Reading mutations in a minibinder against a MarR family regulator

Target, a MarR family EPS-associated transcriptional regulator from Betaproteobacteria: MTPEEQASFRLLRAVQQHPEYSQRELAQAVGLSLGRTNYVLRALIEKGWVKIDRFMQSTEKVNKTAYILTPTGLHHRLMLTRNYINRKKQEYAALESELAVLLAEEGEGARSKPVTGFGGPTQQ

Starting binder, 66 residues: SAVEEAIALLRRALRELEAQGREDDPVFRDVHEMGQEALRQHPPNAEYVRAAAEHIFTIIRRLGPR

Structure prediction before any mutation:
């Protein structure tokens, strides 16, 4: 998953959860700069994945805007969710493997040190 | 089945959306169209249909109260 795909995934999730958020609020929610958020959000709108619409807020009788997911955007959000999960599983597996190697090296180093270079291989 | 449960959820979400009486607001109109499109999808996909319902419920919760 590319950095751009990760940004798109985070913004699609945030839009789905907070359609009332401004771009600044969305940027804060997903941990992106406002400029980055504007760029990615504009791209999502251009692709037809997100739409900006009006609604009436009755308490103030003022038209406000919201971001909603289109049918296409919802499909892609689900696909990106699956890809994100798979990437995280791969990262977890790689981390487990790296840790196992480092622990083995630590144990091997400790075993070699007590025998002052004449340890296990000395039995040869 | 998971598909039948998802369809029932989406139909409930659409009924609740219609009960808002806000067909004139573009957000509510467009979200209603999104939900109807999800019902028309063939073959039905439980994950997609459920996601559509959840988006509608979120719109109602965040933007519906008056």
């Amino acid at each position: 998953m590319t950095p751009e795909e990760q940004a798109s995934f985070r913004l699609l999730r945030a839009v789905q959860q907070h359609p009332e958020y401004s771009q600044r609020e969305l940027a804060q929610a997903v941990g992106l700069s406002l400029g980055r958020t504007n760029y990615v959000l504009r791209a999502l709108i251009e692709k037809g994945w997100v739409k900006i619409d009006r609604f009436m807020q009755s308490t103030e009788k003022v038209n406000k805007t919201a971001y909603i997911l289109t049918p296409t955007g919802l499909h892609h959000r689900l696909m990106l969710t699956r890809n994100y999960i798979n990437r995280k599983k791969q990262e977890y597996a790689a981390l487990e493997s790296e840790l196992a190697v480092l622990l083995a090296e630590e144990g091997e180093g400790a075993r070699s040190k007590p025998v002052t270079g004449f340890g296990g291989p000395t039995q040869q | 089945s998971a598909v039948e449960e998802a369809i029932a959820l989406l139909r409930r979400a659409l009924r609740e959306l219609e009960a808002q009486g806000r067909e004139d607001d573009p957000v509510f109109r467009d979200v209603h169209e999104m939900g109807q499109e999800a019902l028309r999808q063939h073959p039905p996909n439980a994950e997609y249909v459920r996601a559509a319902a959840e988006h509608i419920f979120t719109i109602i919760r965040r933007l519906g109260p008056r």

The target site includes strands bearing Lys51, Asp53 to Met56, Ile68 and Leu69, a stretch from Gln16 to Glu20, and a helical face from Pro71 to Arg82. The binder meets it with helices 2 and 3 and nearby loops. Each trial mutates the parent, the best binder so far. All structures and effects come from comparing computer predictions, not from measurements.

1. Does binding get worse or better with R62K? Prediction: most likely neither, so the parent stays. In binder helix 3, Arg62 hydrogen-bonds to target His18 and the Gln17 backbone, and lies against Pro19 and Glu20. Lysine keeps only Glu20 but forms a salt bridge with it, which may offset the losses.

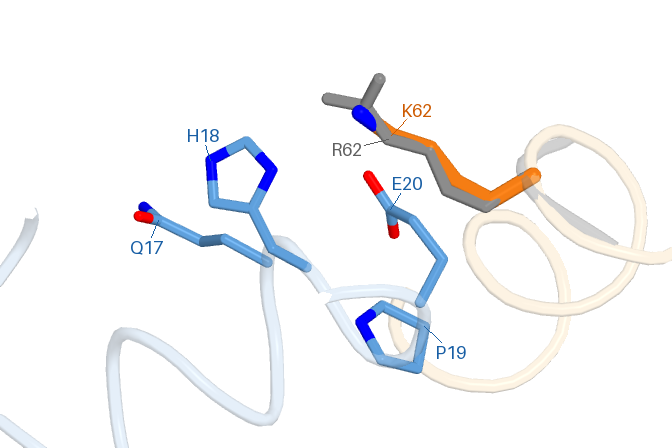
R62K beside target Gln17 to Glu20, with the old side chain gray, the new one orange and target residues blue. Each close-up shows one of several predicted models, with close polar atoms joined by dashes; only those that persist from model to model count as bonds in the text.

2. Does R22A make the binder stick better? Prediction: no, it makes binding worse, and the parent stays. Arg22, in a binder loop, hydrogen-bonds to the backbone of target Met56. Alanine has no side-chain donor and makes no lasting contact, while binder Asp25 loses its packing with target Phe55. The arginine probably helps secure this loop.

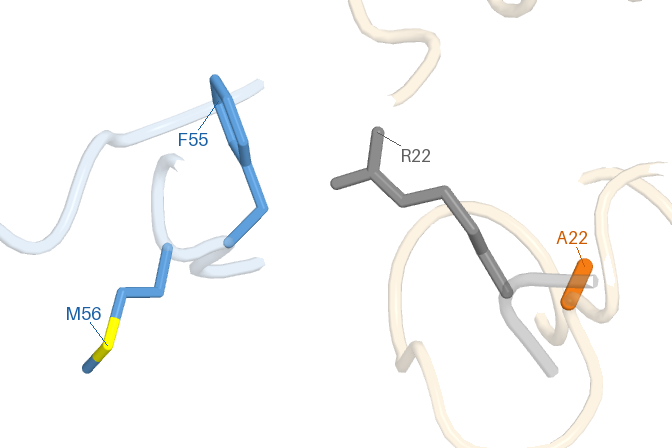
R22A beside target Phe55 and Met56.

3. What is the binding outcome of R62Y? Prediction: a reduction, so arginine stays. Tyrosine rests against target His18 and Glu20 but makes neither arginine's hydrogen bonds nor lysine's salt bridge. A new hydrogen bond from binder Thr58 to the target Gln16 backbone does not make up for this. A flexible, positive side chain seems to suit the neighborhood of acidic Glu20.

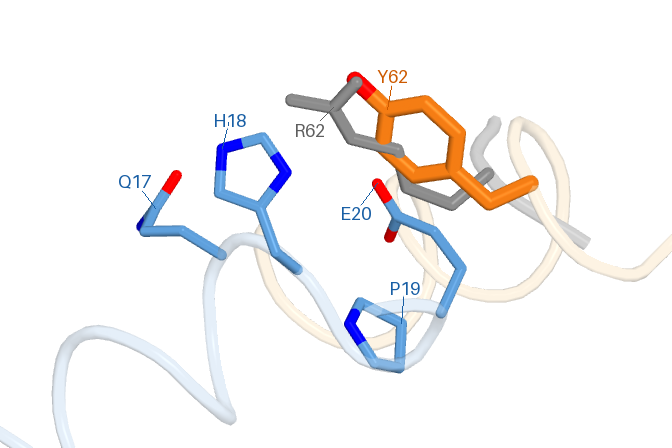
R62Y beside target Gln17 to Glu20.

4. How does D25R compare with the parent in affinity? Prediction: it falls short and is dropped. Binder loop residue Asp25 lies against target Phe55 and hydrogen-bonds to the Met56 backbone, whereas arginine only grazes Arg54 and Phe55. Binder Arg22 also loses its bond to Met56, and Pro26 and Val27 lose some strand contacts. Replacing a hydrogen-bond acceptor with a long donor apparently unsettles the loop.

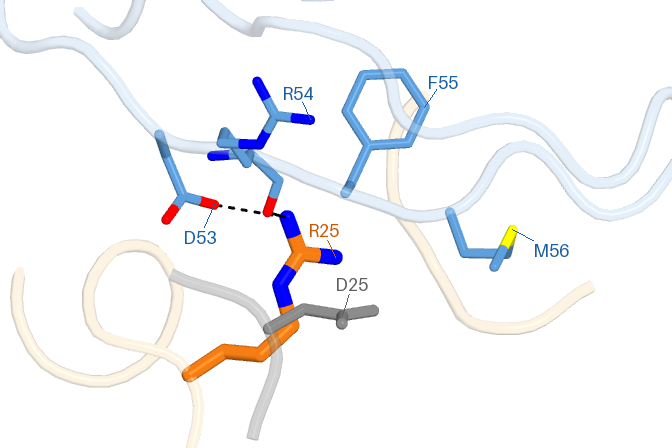
D25R beside target Asp53 to Met56.

5. Should E37K with L63A leave binding intact, or change it? Prediction: change it, much for the worse, so neither is kept. In the parent, Glu37 of helix 2 touches target Pro71, and Leu63 of helix 3 meets target Phe55. The variant cannot be placed reliably on the target. The charge reversal, the lost hydrophobic bulk or both could be responsible.

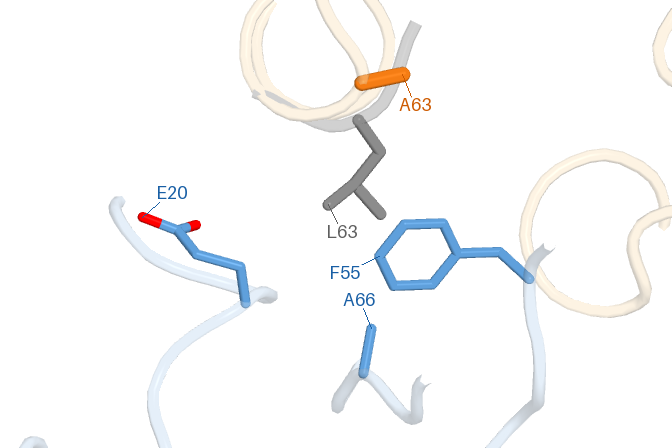
L63A near target Glu20, Phe55 and Ala66, with the variant laid onto the parent's pose.

6. How does binding shift, if at all, with D25Y? Prediction: it shifts downward, and the parent stays. Tyrosine finds no stable target contact, giving up aspartate's hold on Phe55 and Met56. Binder Arg22, Pro26 and Val27 lose the same contacts as with D25R. Since both replacements do this, the loop may depend on a carboxylate here or tolerate bulk poorly.

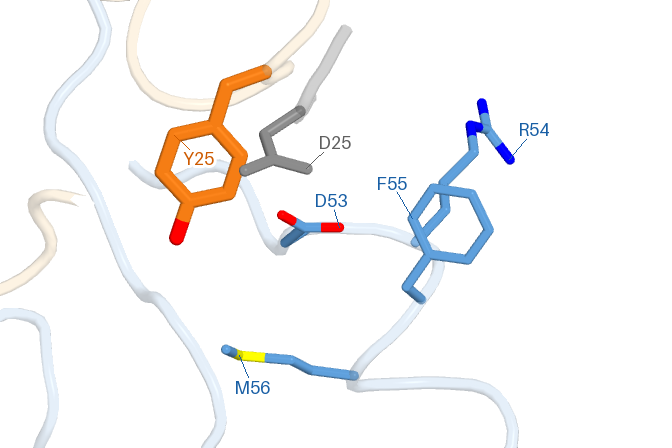
D25Y beside target Asp53 to Met56.

7. Is binding better or worse with L63W? Prediction: most likely far worse, so leucine stays. Tryptophan reaches beyond target Phe55 to Pro19, Glu20 and Ala66. However, binder Arg22 loses its bond to target Met56, and binder His55 its packing on target Leu69. The large ring may wedge the partners apart, so touching more residues need not mean fitting better.

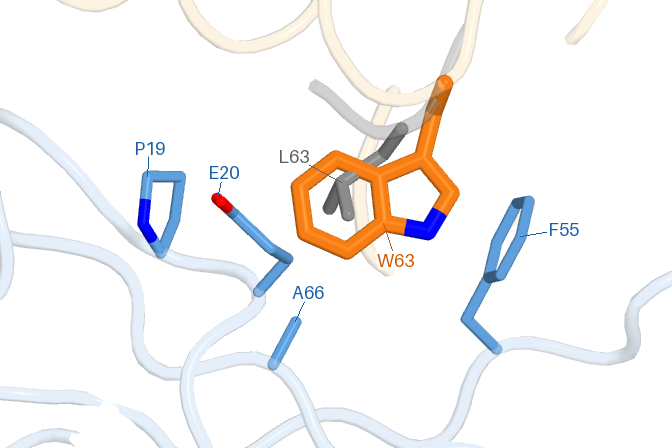
L63W among target Pro19, Glu20, Phe55 and Ala66.

8. Does E47M improve the binder's hold? Prediction: no, binding stays roughly where it is, and the parent remains. Glu47 in helix 3 lies against target Leu78 and forms a salt bridge with Arg82. Methionine loses the bridge and only brushes Leu78. The ion pair apparently contributes little, as is common where water competes for charges.

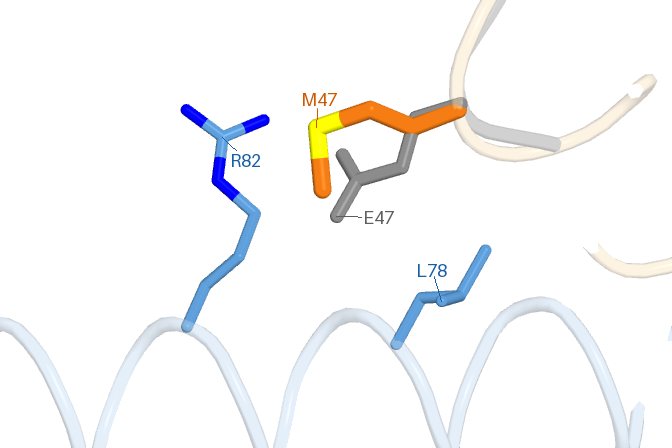
E47M beside target Leu78 and Arg82.

9. What comes of combining D30E and I59T? Prediction: a large reduction in binding, and both are dropped. In helix 2, Glu30 keeps aspartate's salt bridge to target Lys51 and adds contact with Ile68. In helix 3, the smaller, polar Thr59 hardly reaches target Pro19, against which isoleucine packs. Binder Thr58 also loses Pro19, and Arg62 its bond to target Gln17. This points toward I59T, though neither mutation is tested alone.

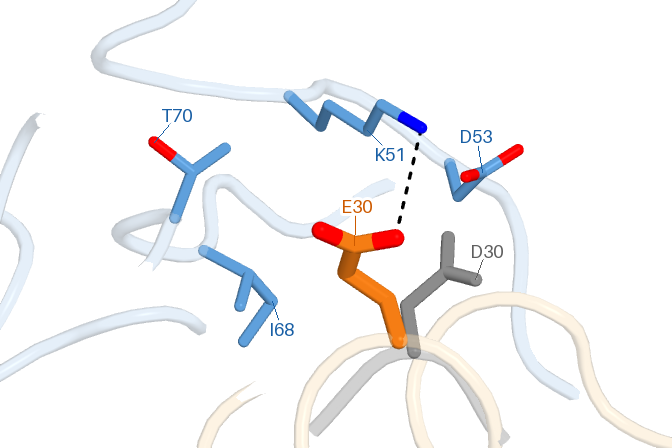
D30E near target Lys51, Asp53, Ile68 and Thr70.

10. How does D30S with V31K compare with the parent? Prediction: its affinity falls far short, so the parent stays. Serine removes the charge that pairs with target Lys51, while lysine puts a charge where binder Val31 meets hydrophobic target Ile68. No dependable binding arrangement emerges. Either change to helix 2 could be costly, and their effects cannot be separated.

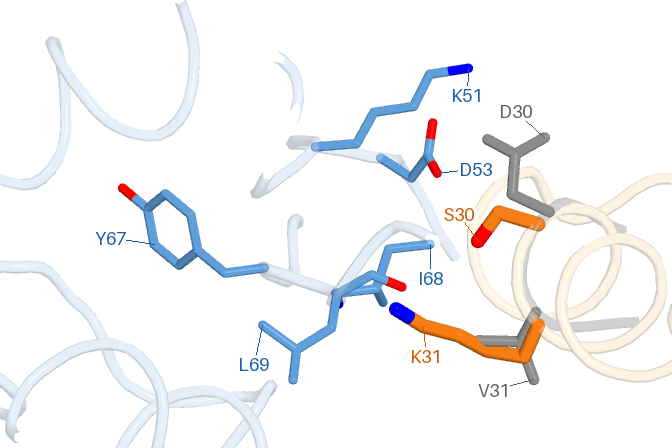
D30S and V31K near target Lys51, Asp53 and Tyr67 to Leu69, with the variant laid onto the parent's pose.

11. Should D25E with A52V preserve binding, or change it? Prediction: change it, for the better, and this becomes the parent. Glu25 retains the carboxylate and the bond to the target Met56 backbone, though not the Phe55 packing. In helix 3, Val52 settles against target Leu74, which alanine scarcely reaches. Binder Met34 and His55 gain target Thr70 and Ile68 respectively, while some other packing is lost. Better hydrophobic filling beside an intact loop bond is plausible, but neither mutation can take sole credit.

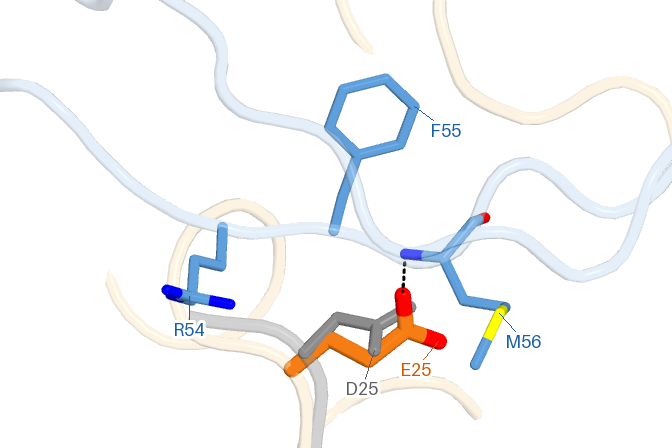
D25E beside target Arg54, Phe55 and Met56.

12. Which way, if any, does binding move with F28R and L63V? Prediction: sharply downward, so neither is kept. Phe28 in helix 2 only skims target Phe55, and arginine makes no steady contact. The shorter Val63 keeps Phe55 and trades target Glu20 for Pro19. Binder Pro26 and Val27 lose target Arg54, including a bond between backbones. Phe28 may support the binder's own fold, but either mutation could cause this slippage.

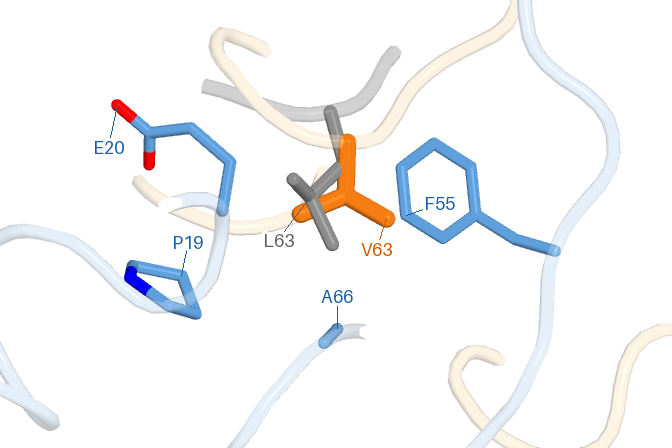
L63V among target Pro19, Glu20, Phe55 and Ala66.

13. Does binding get worse or better with H55Q? Prediction: better, most likely, making this the new parent. In helix 3, glutamine preserves histidine's hydrogen bond to the target Leu69 backbone but gives up packing with Ile68 and Leu69. Binder Val31 regains target Ile68, while Ala51 and Val52 lose target Leu74. The flexible amide may make the bond more comfortably, though the contacts alone do not explain the gain.

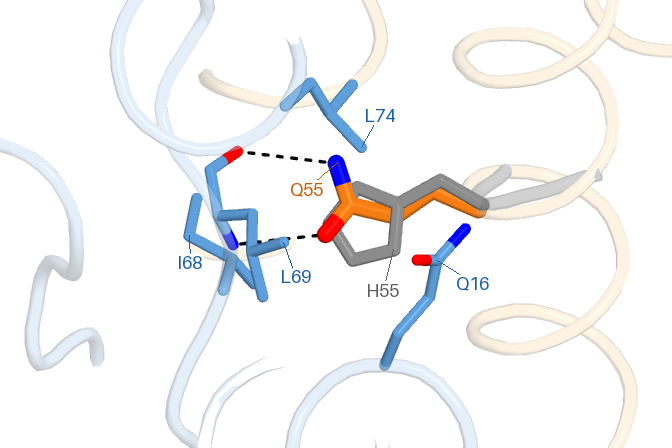
H55Q near target Gln16, Ile68, Leu69 and Leu74.

14. Do P26Q and L63I together make the binder stick better? Prediction: no, binding is about the same, and the parent stays. Pro26 in helix 2 lies against target Asp53 and Arg54. Glutamine keeps Asp53 and hydrogen-bonds to the Arg54 backbone, while binder Val27 loses its packing there. Ile63, the same size as leucine, still meets target Phe55. Both changes look tolerable, unless their effects cancel.

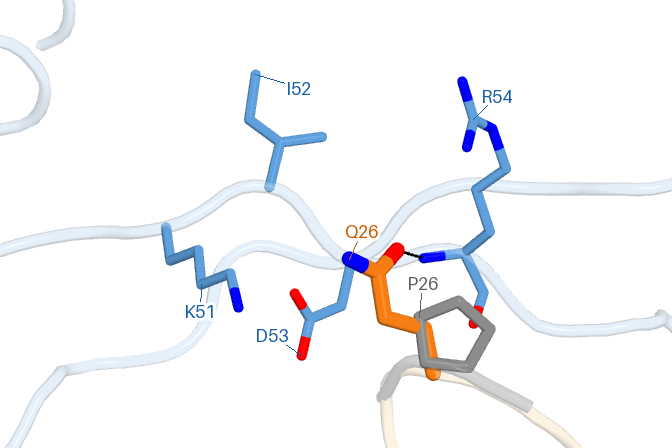
P26Q beside target Lys51 to Arg54.

15. What is the binding outcome of E47Y with R62L? Prediction: a reduction, so both are dropped. Tyr47 loses the salt bridge to target Arg82 and hardly touches Leu78. Leu62 keeps target Glu20 but loses Pro19 and the Gln17 hydrogen bond, and binder Thr58 also leaves Gln17. Given E47M and R62Y, the missing charge at 62 is the likelier cause, although this pair does not isolate it.

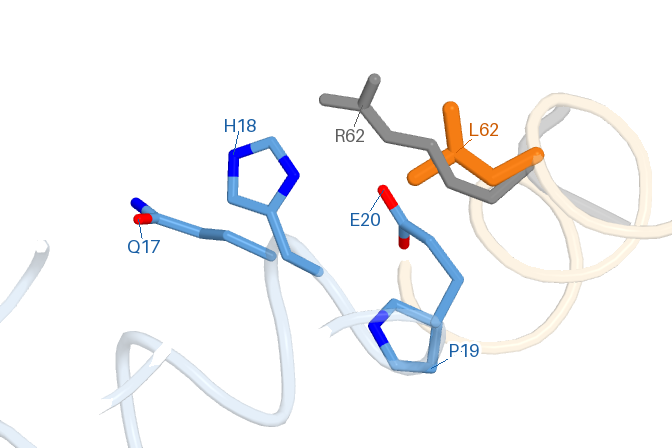
R62L beside target Gln17 to Glu20.

16. How does V27T compare with the parent in affinity? Prediction: it matches closely and is not adopted. Val27 in helix 2 nestles against target Asp53, Arg54 and Phe55, its backbone bonded to that of Arg54. Threonine, similar in shape but polar, keeps that bond and exchanges the packing for further hydrogen bonding to the Arg54 backbone. The trade appears even.

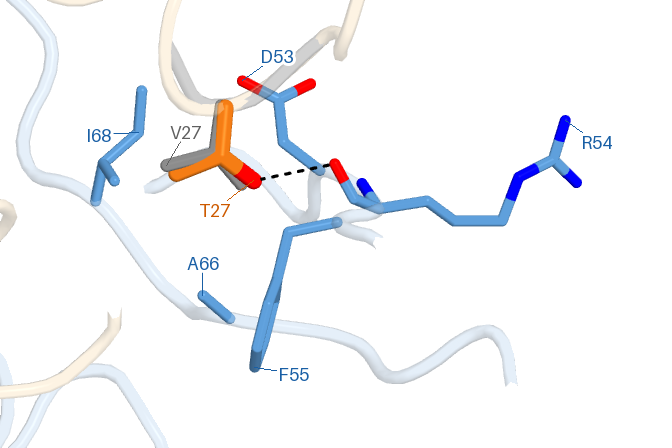
V27T near target Asp53 to Phe55, Ala66 and Ile68.

17. Should R66H leave binding intact, or change it? Prediction: leave it intact, with the parent retained. Arg66, at the binder's tail, only brushes target Ser58 and Thr59, and histidine likewise grazes Ser58. So loose a contact probably has little to lose.

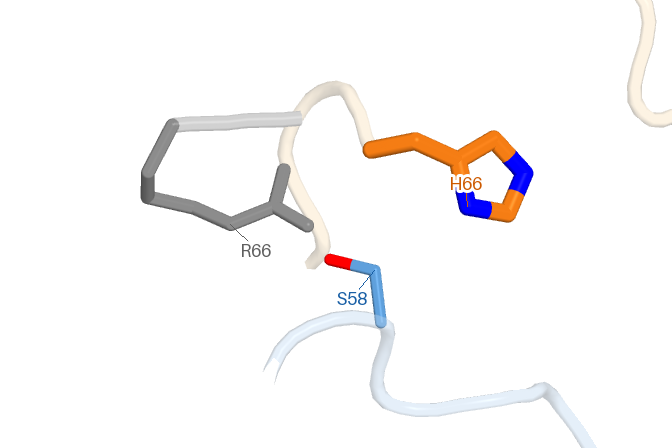
R66H near target Ser58, with the old binder laid onto the new pose.

The best design carries D25E, A52V and H55Q, and is predicted to bind far better than the start, with a confidently modelled interface: SAVEEAIALLRRALRELEAQGREDEPVFRDVHEMGQEALRQHPPNAEYVRAVAEQIFTIIRRLGPR

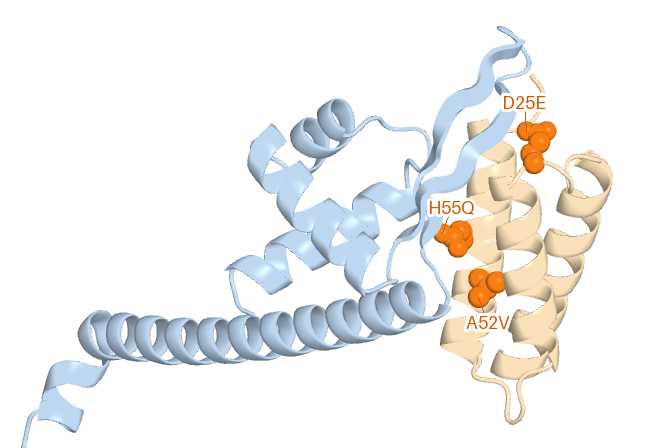
The final complex, with the target pale blue, the binder pale orange and side chains that differ from the start as orange spheres.

Along the target's Asp53 to Met56 strand, the predictions favor backbone hydrogen bonding. Binder Arg22 and an acidic residue at 25 engage Met56, while valine or threonine at 27 bonds to Arg54. Binder position 55 does better with glutamine than histidine against the target Leu69 backbone, and position 62 favors arginine or lysine near target Glu20.

Around these polar contacts, the favored design has moderately sized hydrophobic side chains: Val31 on target Ile68, Ile59 on target Pro19 and Leu63 on target Phe55. It also pairs Asp30 with target Lys51, and keeps Val52, although that residue's packing does not persist. Evidence for these comes mostly from paired mutations. Binder Met34 and Tyr48 cover the target's helical face but are untested, while positions 47 and 66 appear more forgiving.

The predictions argue against alanine at 22, arginine or tyrosine at 25, an uncharged residue at 62 and tryptophan at 63. With less certainty, they also discourage shrinking 59 or 63, or placing a positive charge at 28, 31 or 37.